A nanobody modelled against a hemerythrin-like protein from Eubacteriales

The starting design is a 114-residue nanobody (VHH) that sits against helices and loops of a hemerythrin-like metal-binding protein from Eubacteriales. Every statement about binding here rests on computed structures, and nothing was tested by experiment. Numbering is sequential along each chain, not an antibody scheme.

Target: MFDFKFDWDESLNVGIPFIDEQHQELFSIGRKLEQEILTQCMNADEKYLLKLLCEIREYVTYHFYEEEKLIKELNPHLFEKHKNEHDQFIAWVNSINCGELLQNPQKKLKEIKEGLQKWVFEHILIEDRQVLLVGIESMI

Starting nanobody: QVQLVETGGGLVQPGGSLRLSCTASGFLVRLYIMTWYRQAPGKQRELVAVIERNPDRTNYTDSVRGRFTISRDNTKNMVYLQMNSLKPEDTAVYYCNVLLTDSWGQGTQVTVSS

Predicted complex (target, then binder):
């Protein structure tokens, strides 16, 4: 099991300010998940849990939309593949059952965290860096 | 306050050289991809050179490749553009910036007289 912590470090910058800001916000959301899991959801009521899930869904969708616009401009040959990967992750996030989250928050938040950890590692730290940095050559 | 100050421009003969400097304040250059753009009279601003966070990774528009060199000094929070073998078509106002941002300095005028 990969246990990547959502601790932002400046070495994680791609070097494009609005992308780096959005990646930092995704890490901040991941830290909220880690905090609730660490406290065993002791202070998280139903309203907060649903708000957290909504925040994840909305921000992931927003970030992918912004990133896809940039990829289409900078590296259009990889746009369709990257968009397909984004769409799969969005479908997964939207499939999370609110009832199951409220019935067993600790278990479900761990599942959400693990899914977000895998996505962050594979896409933000590895793929997005390669796709965006290679695409800079097309701007010239 | 984010600020970029370009210096080092001037009047030079064809075939001459100039070194432009960009002093950044309000942010750390080492975190970002840095660029030089230029704007000739009546033309759109064009990207000239790019330097990534890894200073060995640079790129240039075809018209300047082999003549211009972008570099960075992260400890001084500065970016440079060494311009050699200058041509009259290089005449423009030169600007440095962070890639994909809309925060421009005054620029520095480069004039190559034939």
């Amino acid at each position: 099991m990969f246990d990547f912590k959502f601790d932002w470090d400046e070495s994680l910058n791609v070097g494009i300010p609005f992308i780096d800001e959005q990646h930092q916000e995704l890490f901040s959301i991941g830290r909220k998940l880690e905090q609730e899991i660490l406290t065993q959801c002791m202070n998280a009521d139903e309203k907060y849990l649903l708000k957290l899930l909504c925040e994840i869904r909305e921000y992931v969708t927003y970030h992918f939309y912004e990133e896809e616009k940039l990829i289409k401009e900078l590296n259009p040959h990889l746009f369709e593949k990257h968009k397909n990967e984004h769409d799969q992750f969005i479908a997964w996030v939207n499939s999370i059952n609110c009832g199951e989250l409220l019935q067993n928050p600790q278990k479900k938040l761990k599942e959400i965290k693990e899914g977000l950890q895998k996505w962050v590692f594979e896409h933000i730290l590895i793929e997005d860096r390669q796709v965006l940095l290679v695409g800079i050559e097309s701007m010239i | 306050q984010v600020q970029l100050v370009e210096t080092g421009g001037g009047l030079v003969q064809p075939g001459g050289s100039l070194r432009l400097s960009c002093t950044a304040s309000g942010f750390l250059v080492r975190l970002y991809i840095m660029t030089w753009y230029r704007q000739a009279p009546g033309k759109q601003r064009e990207l000239v050179a790019v330097i990534e966070r890894n200073p060995d990774r640079t790129n240039y528009t075809d018209s300047v490749r082999g003549r211009f060199t972008i570099s960075r000094d992260n400890t001084k929070n500065m970016v440079y553009l060494q311009m050699n073998s200058l041509k009259p078509e290089d005449t423009a106002v030169y600007y440095c910036n962070v890639l994909l941002t809309d925060s421009w300095g005054q620029g520095t005028q480069v004039t190559v007289s034939s």

In CDR1, Arg30 forms a salt bridge with target Glu10, the backbones of Leu31 and Ile33 hydrogen-bond to target Asn13 and Gly15, and Tyr32 rests on target Gly15 and Pro17. In CDR2, Arg53 hydrogen-bonds to the target backbone at Glu10 and Asn13, while Val50 and Asn59 join framework Leu47 around target Ile140. CDR3, from Val98 to Thr101, covers nonpolar target residues: Ile16, Pro17, Leu70, Ile136 and Met139.

(1) Asp56Asn/Leu100Tyr is strongly favored by the calculation over the starting design. In CDR3, Leu100 touches target Ile16 and Leu70. Tyrosine keeps both, extends to target Leu74 and Glu73, and hydrogen-bonds to the latter. Position 56 in CDR2 makes no lasting contact either way. An aromatic ring with a polar tip suits a nonpolar patch edged by an acid, so tyrosine is the likelier cause, although the swaps are not separated. Both are carried forward.

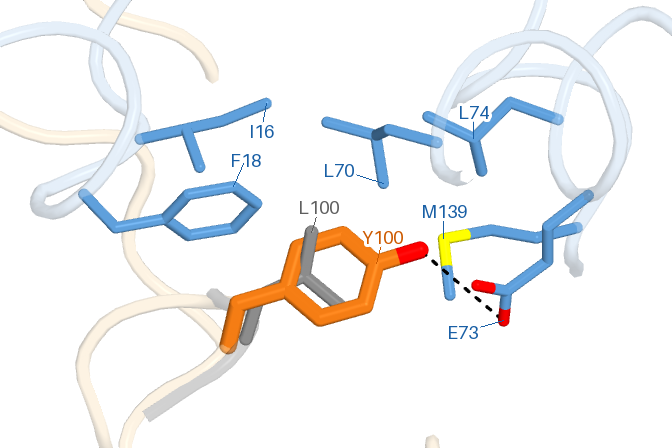
Leu100Tyr near target Ile16, Leu70, Glu73 and Leu74, with the old side chain gray, the new one orange and target residues blue. Here and below, any dashes link polar atoms that lie close in one sampled model; the description keeps to bonds found in a majority of the models.

(2) The calculation disfavors Asn54Asp/Tyr100Leu relative to the best design so far, candidate 1. Leucine keeps target Ile16 and Leu70 and touches Met139, but gives up Glu73 and Leu74. CDR2 position 54 has no steady partner before or after, yet binder Arg57 loses a salt bridge to target Glu137, and binder Asn59 a hydrogen bond to that residue's backbone. Leucine's shorter reach and the added charge may both contribute.

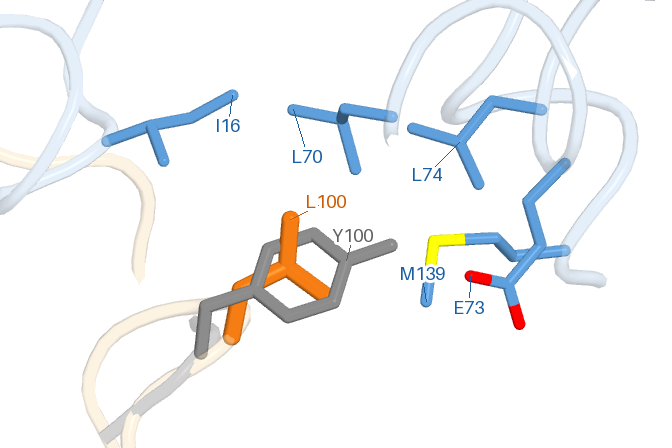
Tyr100Leu beside target Ile16, Leu70, Glu73, Leu74 and Met139.

(3) Leu99Ile/Tyr100Glu is strongly disfavored, and the nanobody can no longer be placed reliably. Before the swaps, Leu99 in CDR3 lies against target Ile136 and Met139. Isoleucine remains nonpolar, whereas glutamate would replace the Tyr100 ring with a negative charge beside target Glu73, plausibly the more damaging change.

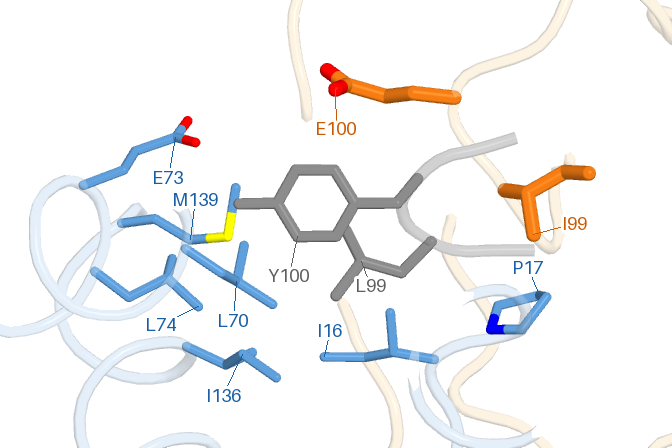
Leu99Ile/Tyr100Glu laid onto the earlier pose, with target Ile16, Leu70, Glu73, Ile136 and Met139.

(4) Arg30Tyr/Tyr100Arg is also strongly disfavored, with no dependable binding mode predicted. Tyrosine cannot reproduce the salt bridge from Arg30 to target Glu10. Arginine at position 100 could in principle pair with target Glu73, but would bring charge among the target's Ile16, Leu70 and Leu74. Either change could be responsible.

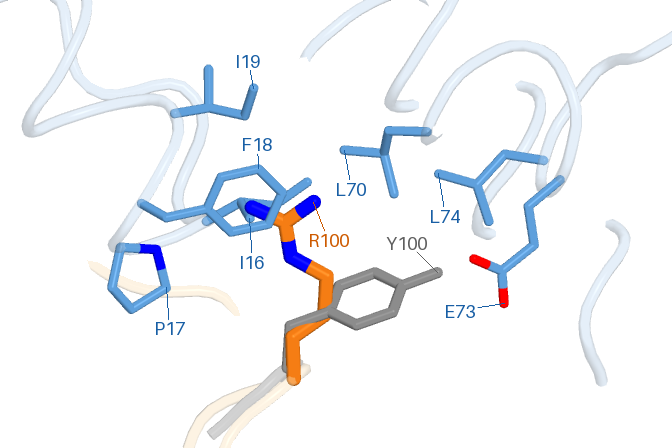
Tyr100Arg overlaid on the earlier pose, near target Ile16, Phe18, Leu70, Glu73 and Leu74.

(5) For Val98Glu/Thr101Val, the calculation is strongly unfavorable and gives no settled pose. Both original CDR3 residues rest on target Pro17. Valine preserves threonine's shape, so suspicion falls more on the glutamate, whose charge would find no partner in a proline ring.

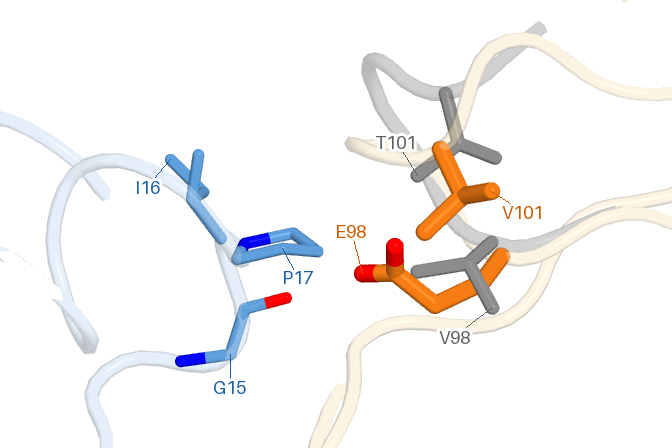
Val98Glu/Thr101Val laid onto the earlier pose, beside target Gly15, Ile16 and Pro17.

(6) Leu99Ile/Tyr100Asp is strongly disfavored, and its placement is uncertain. Aspartate is too short to cover the patch under Tyr100 and shares the charge of target Glu73. The result echoes candidate 3, but both contain Ile99, so poorer packing on target Ile136 and Met139 cannot be excluded.

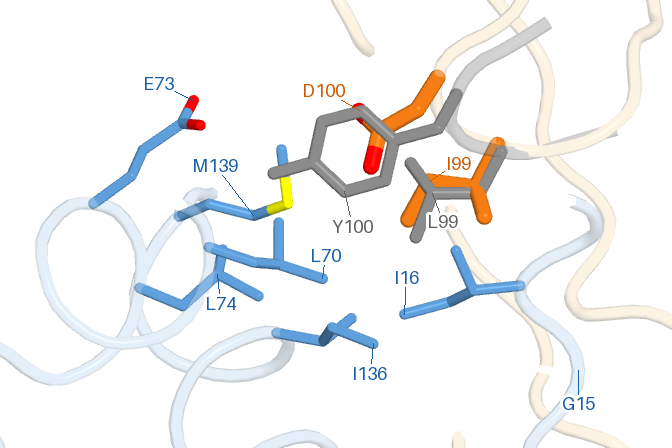
Leu99Ile/Tyr100Asp superposed on the earlier pose, with target Ile16, Leu70, Glu73, Ile136 and Met139.

(7) The calculation strongly disfavors Tyr32Thr/Asn59Trp and finds no reliable arrangement. Threonine removes the CDR1 ring that covers target Gly15 and Pro17. Tryptophan adds bulk where Asn59 touches target Ile140 and hydrogen-bonds to the backbone of Glu137. Lost packing at one site and crowding at the other are both possible.

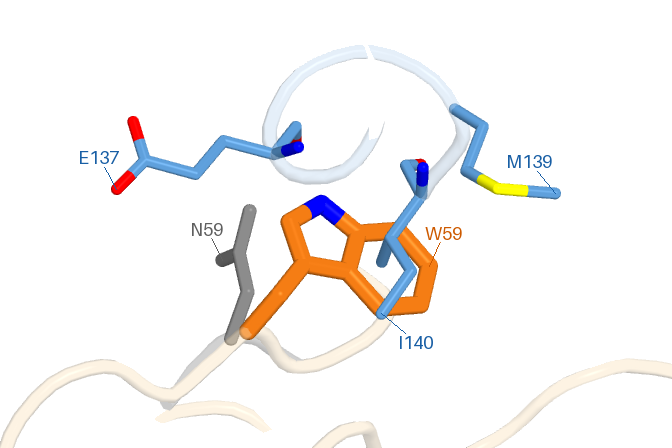
Asn59Trp laid onto the earlier pose, near target Glu137, Met139 and Ile140.

(8) Ile33Glu/Glu52Ile is strongly disfavored, leaving the pose unresolved. Binder Glu52 sits close to the like charge of target Glu137, and isoleucine would remove that repulsion. Ile33, however, lies against target Gly15, where the two backbones hydrogen-bond. Burying a glutamate there may cost more than any relief at position 52.

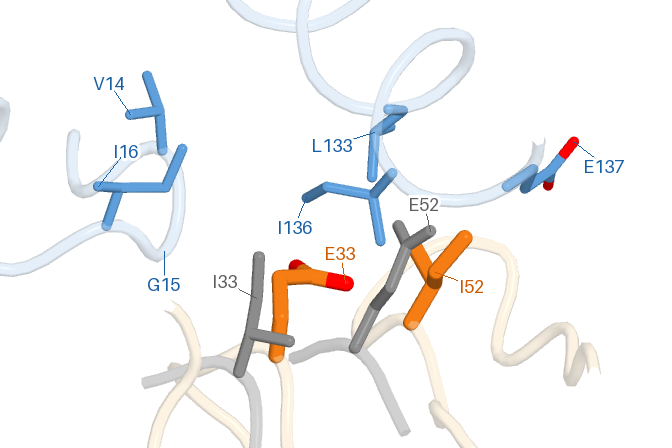
Ile33Glu/Glu52Ile among target Gly15, Ile16, Leu133, Ile136 and Glu137.

(9) Arg53Phe/Thr101Ser comes out strongly disfavored, with no trustworthy pose. Despite the nearby positive charge of target Arg129, binder Arg53 hydrogen-bonds to the target backbone at Glu10 and Asn13 and lies along Asn13 and Gly15. Phenylalanine's side chain cannot donate such bonds, a likely cost, though serine also trims the residue touching target Pro17.

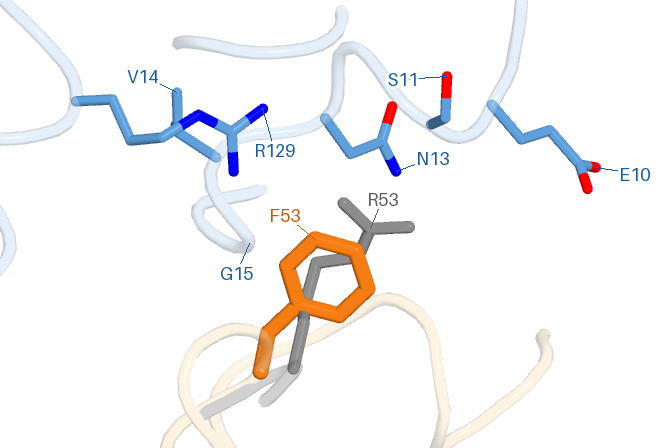
Arg53Phe beside target Glu10, Asn13, Gly15 and Arg129.

(10) Val50Met/Leu99Val is favored by the calculation over candidate 1. Val50 touches only target Ile140, whereas the longer methionine also reaches Ile136 and Met139. Val99 keeps target Met139 and trades Ile136 for Ile16, while binder Thr101 leaves target Pro17. Lengthening one side chain and shortening the other may fit this nonpolar surface better. Both swaps are kept in the new best design so far.

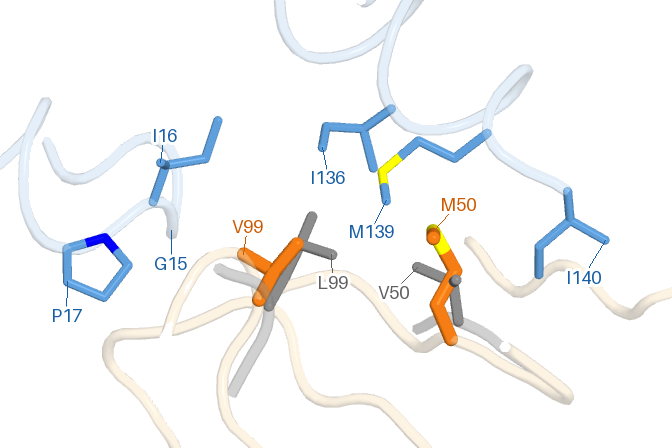
Val50Met/Leu99Val with target Ile16, Pro17, Ile136, Met139 and Ile140.

(11) Against candidate 10, Arg53Ala/Val98Ser is strongly disfavored and cannot be positioned with confidence. Alanine removes the side chain that reaches the target backbone at Glu10 and Asn13, and serine offers target Pro17 less nonpolar surface than valine. Together with candidate 9, this suggests that Arg53 matters, although neither changes it alone.

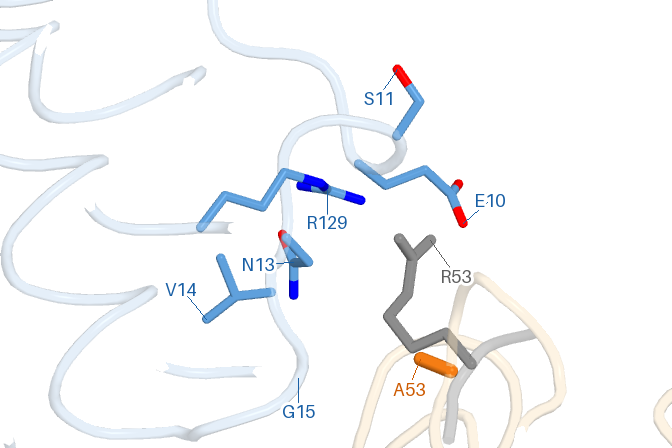
Arg53Ala laid onto the earlier pose, near target Glu10, Asn13, Gly15 and Arg129.

(12) The calculation strongly disfavors Tyr32Gly/Asn59Ser, and no clear pose emerges. Glycine strips the ring from target Gly15 and Pro17 and may loosen CDR1. Serine may be too short to reach target Glu137 and Ile140 as Asn59 does. Candidate 7 alters the same pair, so their roles remain entangled.

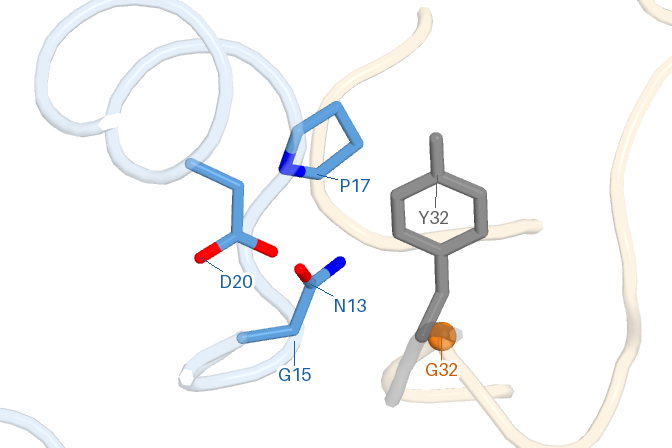
Tyr32Gly overlaid on the earlier pose, with target Asn13, Gly15, Pro17 and Asp20.

(13) Glu52Thr/Asn59Lys is favored over candidate 10. Threonine lies against target Glu137, where Glu52 presented a like charge. Lysine loses Asn59's hydrogen bond to the target backbone but contacts both Glu137 and Ile140. Binder Asn54 now hydrogen-bonds to the backbone of target Ser11 and, through its own backbone, to Arg129. Binder Val99 gains target Ile136, while binder Met50 loses target Met139. A less negative CDR2 probably suits Glu137, although Lys59 shows no salt bridge. Both swaps pass into the best design so far.

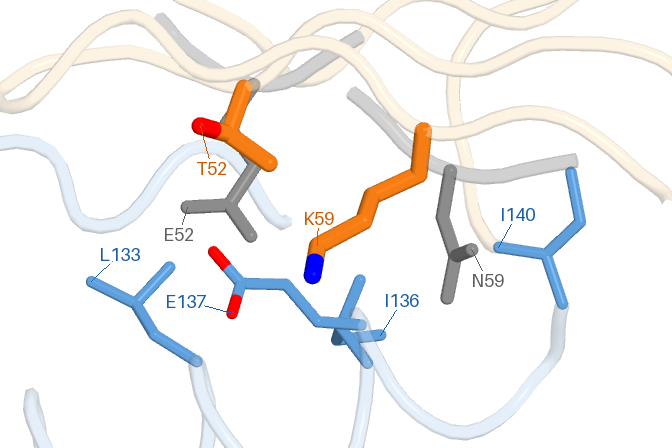
Glu52Thr/Asn59Lys beside target Leu133, Ile136, Glu137 and Ile140.

(14) Compared with candidate 13, Lys59His/Tyr100Pro is strongly disfavored and lacks a reliable pose. Tyr100 by now touches target Phe18 and Ile136 as well as Ile16, Leu70, Glu73 and Leu74. Proline can neither span that surface nor supply the hydroxyl for Glu73, and it constrains the loop. Histidine also gives up most of the positive charge near target Glu137.

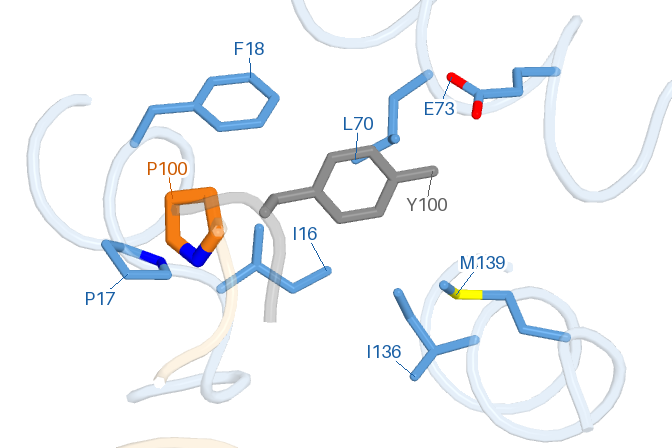
Tyr100Pro laid onto the earlier pose, among target Ile16, Phe18, Leu70, Glu73 and Ile136.

(15) Val99Pro/Tyr100Leu is strongly disfavored by the calculation. Proline leaves target Ile16, Ile136 and Met139 and only grazes Pro17, while leucine retains just target Leu70 and Ile136. Binder Thr101 returns to target Pro17, but binder Leu31 and Arg53 each lose a contact with target Asn13. The drop is steeper than for Leu100 in candidate 2, suggesting that proline adds a penalty, perhaps by reshaping CDR3.

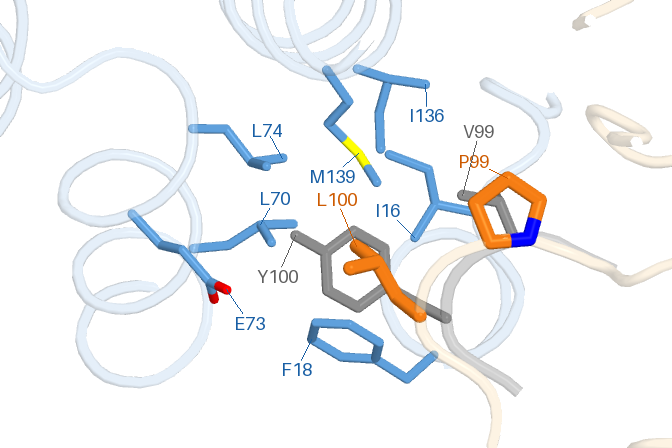
Val99Pro/Tyr100Leu with target Ile16, Leu70, Glu73, Ile136 and Met139.

(16) The calculation disfavors Met50Val/Asn54Asp. Valine touches target Ile140 in place of methionine's Ile136, and aspartate loses Asn54's hydrogen bonds to target Ser11 and Arg129. Binder Thr52 and Val99 come away from target Glu137 and Ile136 respectively, although binder Arg57 gains packing on Glu137. As in candidate 2, Asp54 finds no lasting partner, but the shorter side chain at position 50 may share the cost.

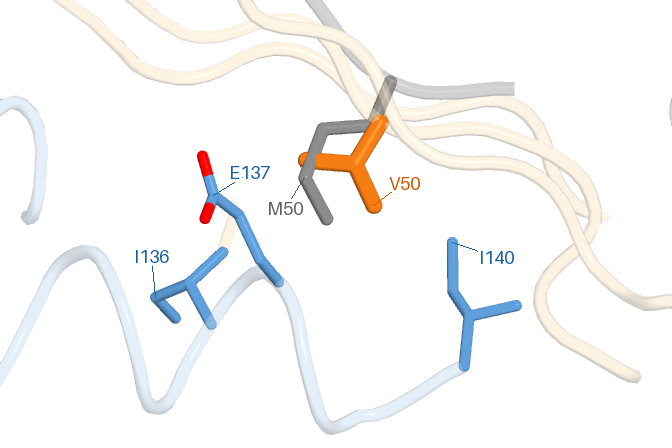
Met50Val near target Ile136, Glu137 and Ile140.

The best design overall is candidate 13, which carries Val50Met/Glu52Thr/Asp56Asn/Asn59Lys/Leu99Val/Leu100Tyr. It is strongly favored over the start, and its interface is predicted with confidence.

Final nanobody: QVQLVETGGGLVQPGGSLRLSCTASGFLVRLYIMTWYRQAPGKQRELVAMITRNPNRTKYTDSVRGRFTISRDNTKNMVYLQMNSLKPEDTAVYYCNVVYTDSWGQGTQVTVSS

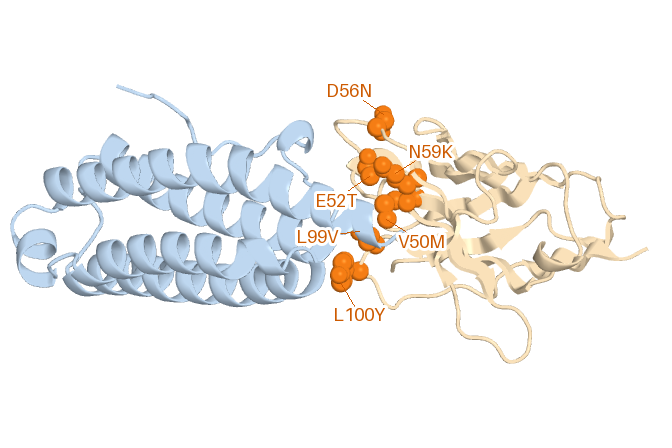
The whole final complex, with the target pale blue, the nanobody pale orange and side chains that differ from the start as orange spheres.

The predictions favor a binder that covers the target's nonpolar surface while satisfying its polar edges. At binder position 100 they prefer tyrosine, which spreads over target Ile16, Phe18, Leu70, Leu74 and Ile136 and hydrogen-bonds to Glu73. Nonpolar Val99, Met50 and Leu47 cover target Ile136, Met139 and Ile140 between them, and Tyr32 and Val98 cover target Pro17. Along the target stretch from Glu10 to Gly15, the favored designs keep the Arg30 salt bridge, the backbone bonds of Leu31 and Ile33, and the hydrogen bonds of Arg53, joined in the final design by Asn54. Around target Glu137, they favor neutral or positive partners: Thr52, Arg57 and Lys59.

The predictions argue against charge at binder positions 33, 98 and 100, proline at 99 or 100, aspartate at 54, and replacing Arg30, Tyr32 or Arg53. Because every candidate carries two swaps, each single-position preference remains an inference.